Designing a minibinder against bacterial ribosomal protein bL12

The binder covers a largely hydrophobic, mostly helical surface near the N-terminus of its target, the bacterial large ribosomal subunit protein bL12. Nothing here has been tested at the bench: the structures and all effects on binding are a model's predictions.

Target sequence: MAEENKFDDILEKIGKLSVVELADLISALEKKFNVSAMMPVAAVGAAAVEEKQEVNVVLKVTGDQKVNVIKVVKELSGLGLKEAKAIVDGAPGVVKENVKRAEAEEMKKKLEAAGATVVLE

Starting binder, 64 residues: SDREIEIQLIDMEIQEVIRIMAPIVRQLKAARGRREVRRLRRRLMRNFRRFLRLVSELNRVEAQ

The binder has two helices. At the start, the first lies along the target from Val19 to Ser36 and also reaches a separate patch around target Val67, while the second meets target residues from Phe7 to Phe33. Each variant is made from, and compared with, the best design so far, called the incumbent.

What does Q8M + V55I do to the starting design?

Result: The predicted effect is neutral, and the starting design stays. In the first helix, binder Gln8 touches target Val67, whereas Met8 finds no steady partner, and nearby contacts with target Ile70, Lys71 and Leu81 disappear. In the second helix, the larger Ile55 rests against target Phe33, which valine only grazes. The gain and the losses may cancel.

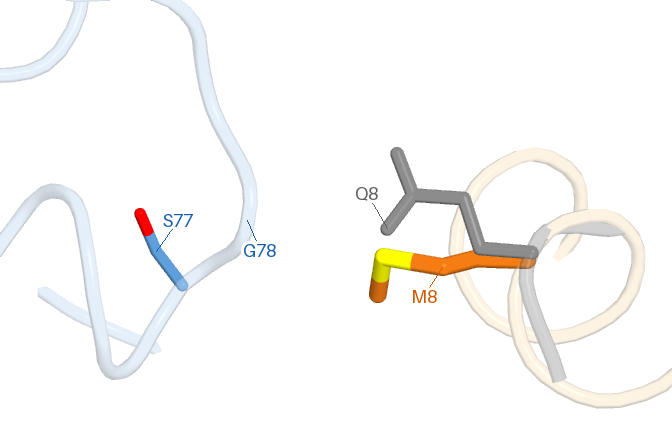
Q8M near target Ser77 and Gly78, with the old binder laid onto the new pose; close-ups show the old side chain in gray, the new in orange and target residues in blue. In every panel, a dashed line is a polar contact in that particular model; the text goes by what most predictions agree on, which may be fewer bonds.

How does I18V + R49N fare?

Result: The predicted effect is negative. Binder Ile18, in the first helix, sits among target Leu29, Glu30, Phe33 and Val35, and the shorter valine no longer reaches Phe33. On the second helix, Asn49 still touches target Leu11 but lacks the charge for arginine's salt bridge to target Asp8. Either loss could account for the outcome.

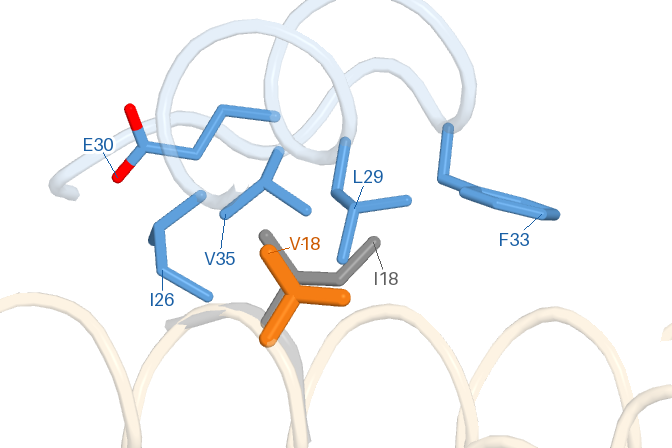
I18V with target Ile26, Leu29, Glu30, Phe33 and Val35.

What follows from Q8L + R53W?

Result: The prediction is essentially unchanged, so neither mutation is kept. Binder Leu8 touches target Val67 as glutamine does, and Trp53, despite its large ring, only brushes target Phe7, like the arginine it replaces. Binder Leu9 loses target Ile70 at no evident cost.

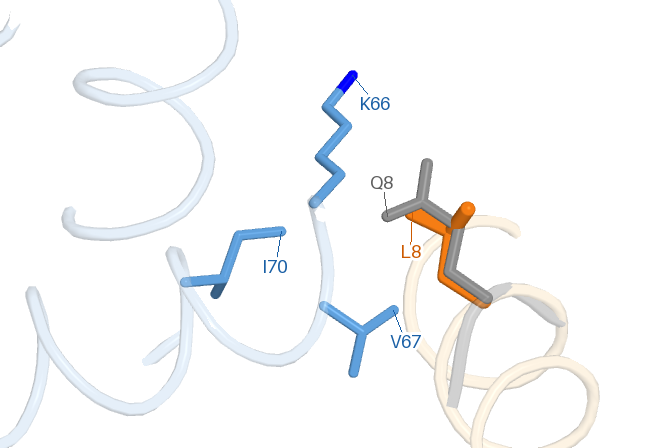
Q8L with target Lys66, Val67 and Ile70, the old binder laid onto the new pose.

What happens with D2E + I18M?

Result: The predicted effect is strongly negative. The model cannot place this variant reliably, so there are no new contacts to read. Binder Asp2 has no steady partner in the incumbent, which makes position 18 the likelier cause: a long, flexible methionine may fit poorly where branched isoleucine nestles against target Leu29 and Phe33.

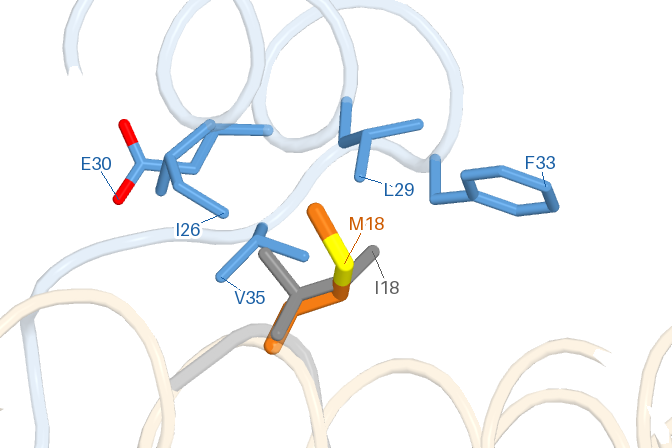
I18M laid onto the earlier design's pose, with target Ile26, Leu29, Glu30, Phe33 and Val35.

How does P23A + L52F compare?

Result: The predicted effect is positive, and this variant becomes the incumbent. In the second helix, binder Leu52 touches target Phe7 and Leu11. Phe52 keeps both and extends to target Ile10 and Ile14, so the ring plausibly fills this hydrophobic patch more completely. Binder position 23 has no steady contact either way, but removing a proline may stabilize the first helix. Both mutations could contribute.

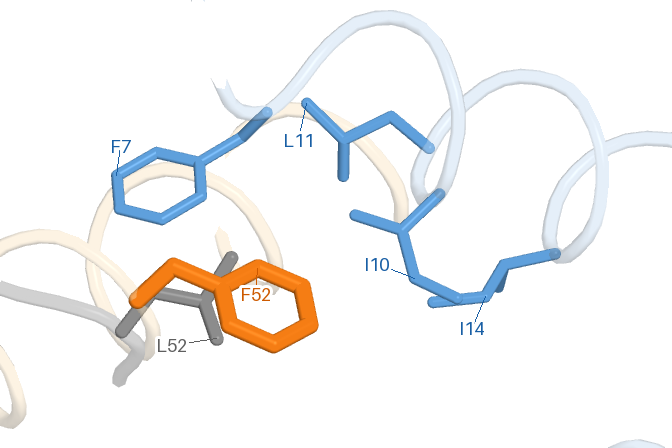
L52F with target Phe7, Ile10, Leu11 and Ile14.

What is the effect of I5Q + I18Y?

Result: It is predicted to be negative. Binder Gln5 gives up isoleucine's faint contacts with target Val67 and Lys85. Tyr18 hydrogen-bonds to the backbone of target Ile26 and reaches Ser36 and Ala37, but leaves Phe33. The binder shifts, gaining backbone hydrogen bonds through its Gln15 while losing contacts with target Val67 and Leu81. Tyrosine may be too bulky for the original fit, and the added hydrogen bonds apparently do not compensate.

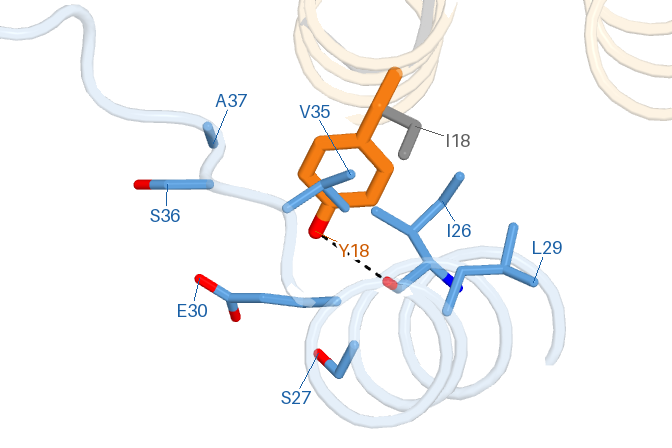
I18Y with target Ile26, Ser27, Leu29, Glu30, Val35, Ser36 and Ala37, the old binder laid onto the new pose.

Where does L28F + R41H lead?

Result: This pair has a negative predicted effect. Binder Arg41, in the second helix, hydrogen-bonds to the backbone of target Gly15 and Leu17, where a helix gives way to a loop. The shorter histidine holds only Gly15, which suggests that arginine's reach matters. Binder Phe28 meets target Val19 just as leucine does, and a new contact between binder Val25 and target Ile26 does not rescue the variant.

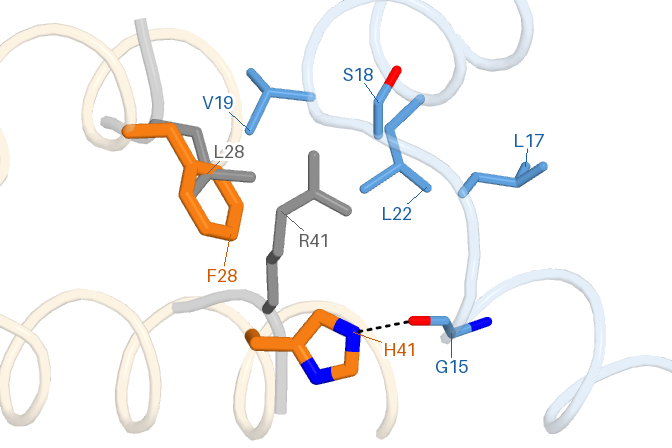
R41H and L28F with target Gly15, Leu17, Ser18, Val19 and Leu22.

What comes of A22V + S56A?

Result: The predicted effect is negative. Binder Val22 presses against target Ile26 and Glu30, which alanine only skims, while Ala56 drops serine's light contact with target Lys6. Elsewhere, binder Gln15 loses its hydrogen bond to target Phe33, and binder Met12 leaves target Val67 and Lys71. Extra bulk at position 22 may lever the first helix away from those partners.

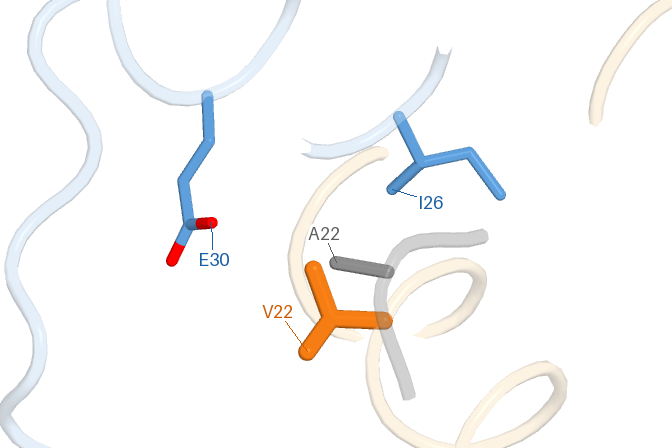
A22V with target Ile26 and Glu30.

How does the design respond to Q15L + F48E?

Result: The effect is predicted to be strongly negative, and no dependable binding arrangement emerges. In the incumbent, binder Phe48 lies against target Ile14, Leu25 and Ile26, where burying a charged glutamate should be costly. Leucine at binder position 15 also lacks the amide with which glutamine can bond to the backbone of target Phe33. The two possible harms cannot be separated here.

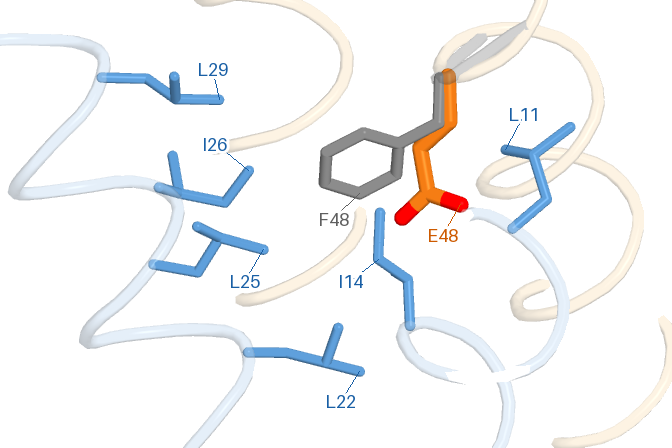
F48E laid onto the earlier design's pose, with target Leu11, Ile14, Leu22, Leu25, Ile26 and Leu29.

What does D11Y + R53E do?

Result: The predicted effect is positive, and both mutations join the incumbent. Binder Asp11 hardly reaches target Phe33, whereas Tyr11 lies against it and hydrogen-bonds to its backbone. On the second helix, Glu53 settles against target Phe7 more closely than arginine does, and binder Ser56 gains a hydrogen bond to target Lys6, although binder Val25 loses target Leu22. Replacing a positive charge near that lysine may help, but neither mutation is tested alone.

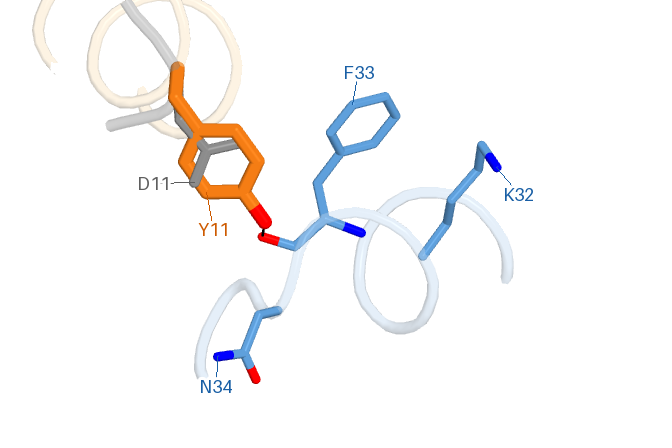
D11Y with target Lys32, Phe33 and Asn34.

How does L28I + F52Y turn out?

Result: Its predicted effect is negative. Binder Ile28 still meets target Val19, and Tyr52 keeps all of phenylalanine's partners, but the hydrogen bond from binder Ser56 to target Lys6 goes. The contacts explain little beyond that. Tyrosine's hydroxyl may be unwelcome in a nonpolar patch, or isoleucine's branching may suit position 28 less well.

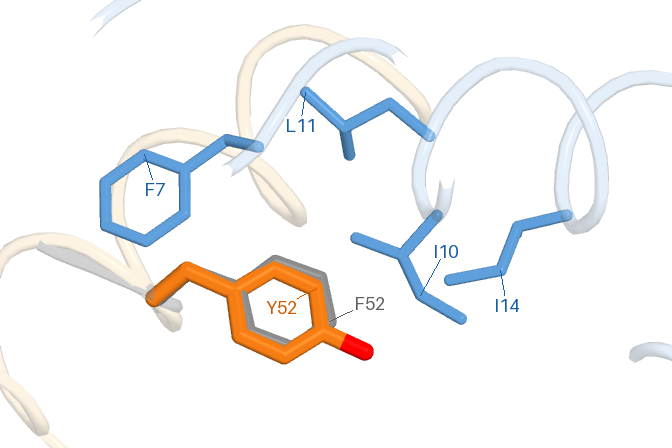
F52Y with target Phe7, Ile10, Leu11 and Ile14, the old binder laid onto the new pose.

What happens with D2P + L9A?

Result: The predicted effect is positive, making this the new incumbent. By now binder Leu9 has no steady contact with the target, and neither do Asp2 or the two replacements, so the interface does not explain the gain. Proline is often tolerated at the start of a helix and alanine favors helices, so the benefit might lie in the binder's own fold.

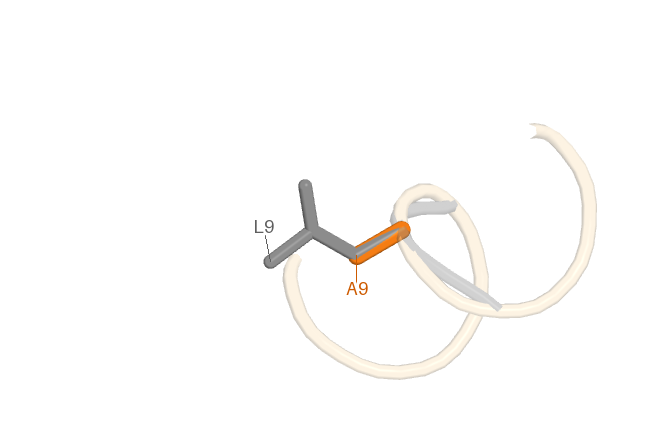
L9A with the old binder laid onto the new pose and no target residue close enough to draw.

What follows from I10L + E62K?

Result: The predicted effect is neutral, and the incumbent stands. Binder positions 10 and 62, one on each helix, make no lasting contact before or after. The binder shifts on the target, but reshaping one side chain and reversing the charge of another brings no net benefit.

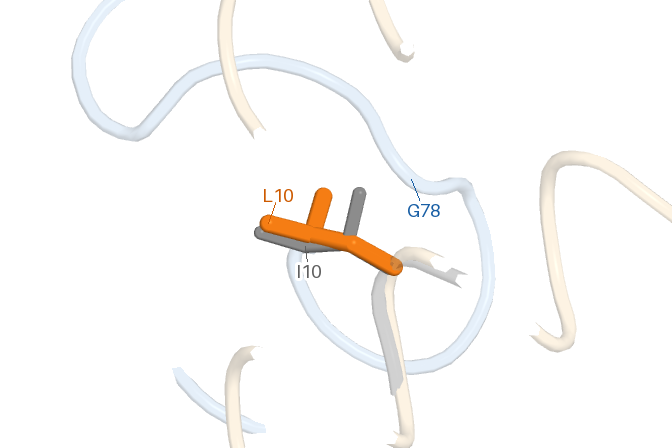
I10L near target Gly78, the old binder laid onto the new pose.

How does V25M + L44W fare?

Result: A strongly negative effect is predicted. Binder Met25 adds target Val19 and Leu22 to valine's contact with Ala23, and Trp44 adds target Ile14, Leu25 and Ile26 to leucine's contact with Leu22. Binder Met45 and Phe48 also gain target Leu11. However, binder Leu28 loses target Val19, Phe48 loses target Ile26, and the Arg49 salt bridge to target Asp8 breaks. The larger side chains seem to win their contacts by displacing well-placed neighbors.

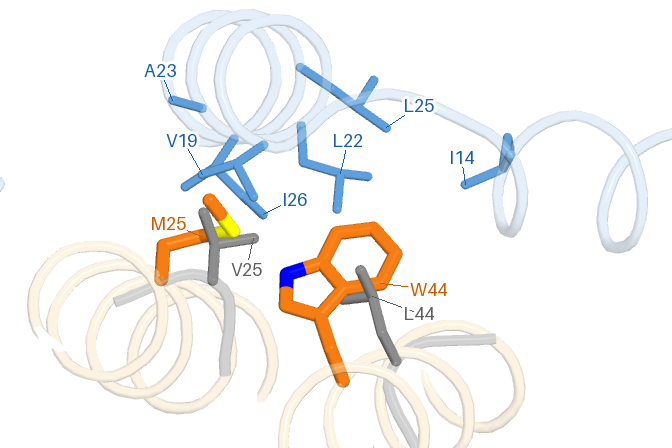
V25M and L44W with target Ile14, Val19, Leu22, Ala23, Leu25 and Ile26.

What is the effect of R41F + L44W?

Result: The predicted effect is strongly negative, with no trustworthy placement of the binder. Phenylalanine cannot supply the hydrogen bonds that binder Arg41 makes to target Gly15 and Leu17. Trp44 has now appeared in two large setbacks, which suggests crowding near target Leu22, though each time it comes with another mutation.

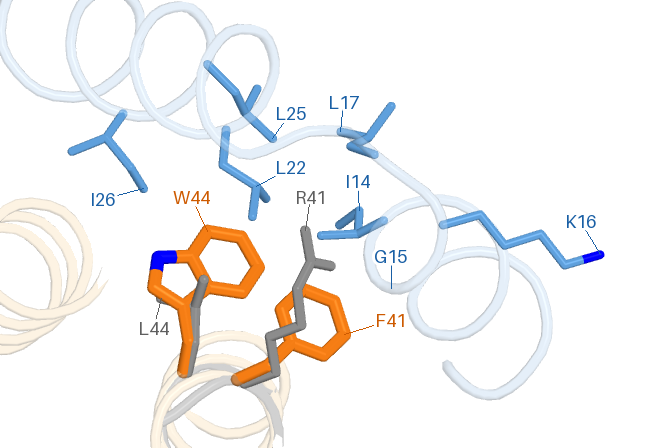
R41F and L44W laid onto the earlier design's pose, with target Ile14, Gly15, Lys16, Leu17, Leu22, Leu25 and Ile26.

Where does R26K + F52K lead?

Result: The predicted effect is negative. Binder position 26 has no steady partner as either residue. Lys52 keeps target Phe7 but gives up Ile10, Leu11 and Ile14, as might be expected of a charged side chain on a hydrophobic patch. The binder also moves, losing its Arg49 salt bridge and the contact between its Glu53 and target Phe7.

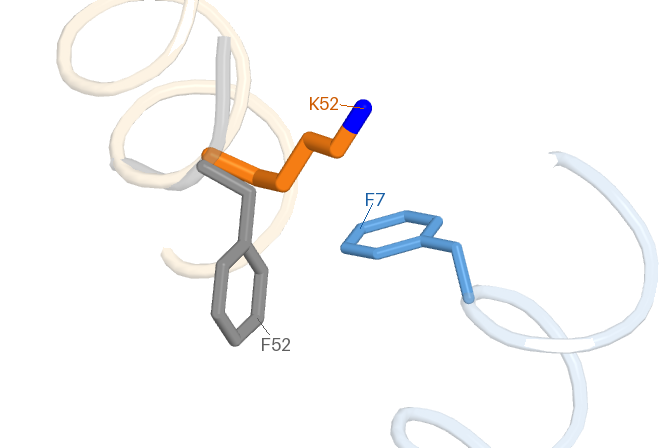
F52K with target Phe7, the old binder laid onto the new pose.

What comes of Q15E + L44F?

Result: This pair's predicted effect is strongly negative. Binder Glu15 still touches target Val35, but a carboxylate cannot donate glutamine's hydrogen bond to the backbone of target Phe33. Phe44 keeps target Leu22 and picks up Ile26, which binder Phe48 loses. The binder shifts, gaining contacts with target Leu11 and Leu22 but losing its Tyr11 hydrogen bond and Arg49 salt bridge. The resemblance to V25M + L44W suggests that a ring at position 44 competes with Phe48.

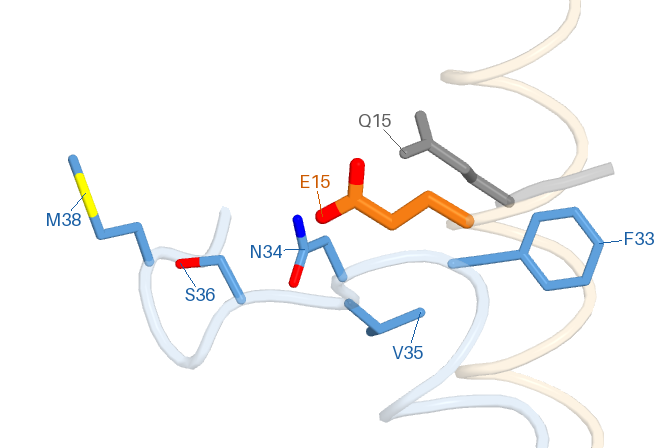
Q15E with target Phe33, Asn34, Val35, Ser36 and Met38.

How does Y11Q + K29M compare?

Result: The predicted effect is neutral, so the incumbent remains. Binder Met29 only grazes target Val19 and Ala23, as lysine does. Gln11 loses both tyrosine's ring contact and its hydrogen bond with target Phe33, at no apparent cost. Tyr11 therefore seems dispensable, hinting that R53E may have mattered more in their shared gain.

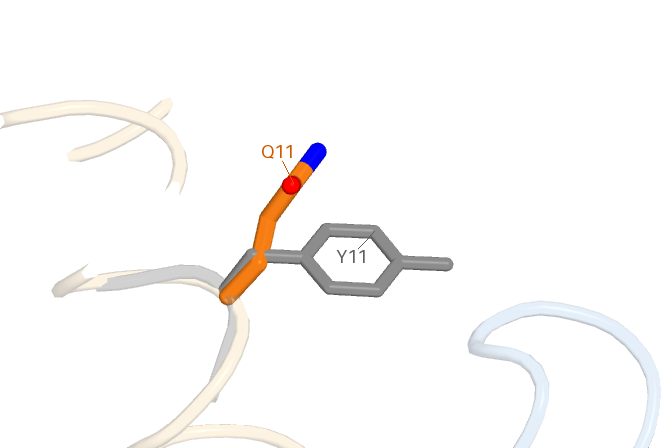
Y11Q with the old binder laid onto the new pose and no target residue near enough to draw.

The best design overall carries D2P + L9A + D11Y + P23A + L52F + R53E. Its predicted improvement over the start is large, and its interface is modelled with confidence.

Final binder: SPREIEIQAIYMEIQEVIRIMAAIVRQLKAARGRREVRRLRRRLMRNFRRFFELVSELNRVEAQ

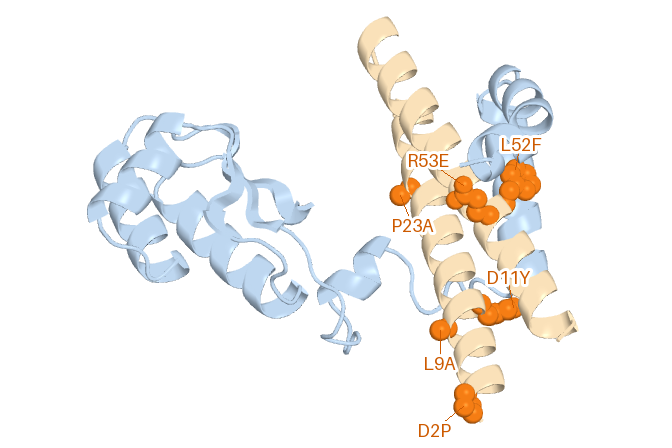
The whole final complex, with the target in pale blue, the binder in pale orange and side chains that differ from the start as orange spheres.

The predictions favor a closely fitted hydrophobic core on the target's N-terminal helices; the final design has no steady contact with the patch around target Val67. On the binder's second helix, Phe52 covers target Phe7, Ile10, Leu11 and Ile14, Phe48 covers target Ile14, Leu25 and Ile26, and Phe51, never varied, meets target Leu29 and Phe33. Beside these rings, medium-sized aliphatic side chains are preferred: binder Leu44 against target Leu22, and binder Ile18 against target Leu29, Phe33 and Val35.

Around that core, the predictions favor hydrogen-bond donors with enough reach: binder Gln15 for the backbone of target Phe33, Arg41 for the backbone of target Gly15 and Leu17, and Arg49 for a salt bridge to target Asp8. Binder Glu53 beside target Phe7, and alanines at binder positions 9 and 23, also accompany gains. Because the mutations come in pairs, each preference is an inference. The changes to avoid in the binder appear to be charged or polar groups at 48 and 52, aromatic rings at 44, extra bulk at 22 and 25, a different size or shape at 18, and any new contact that comes at the cost of the polar anchors at 15, 41 and 49.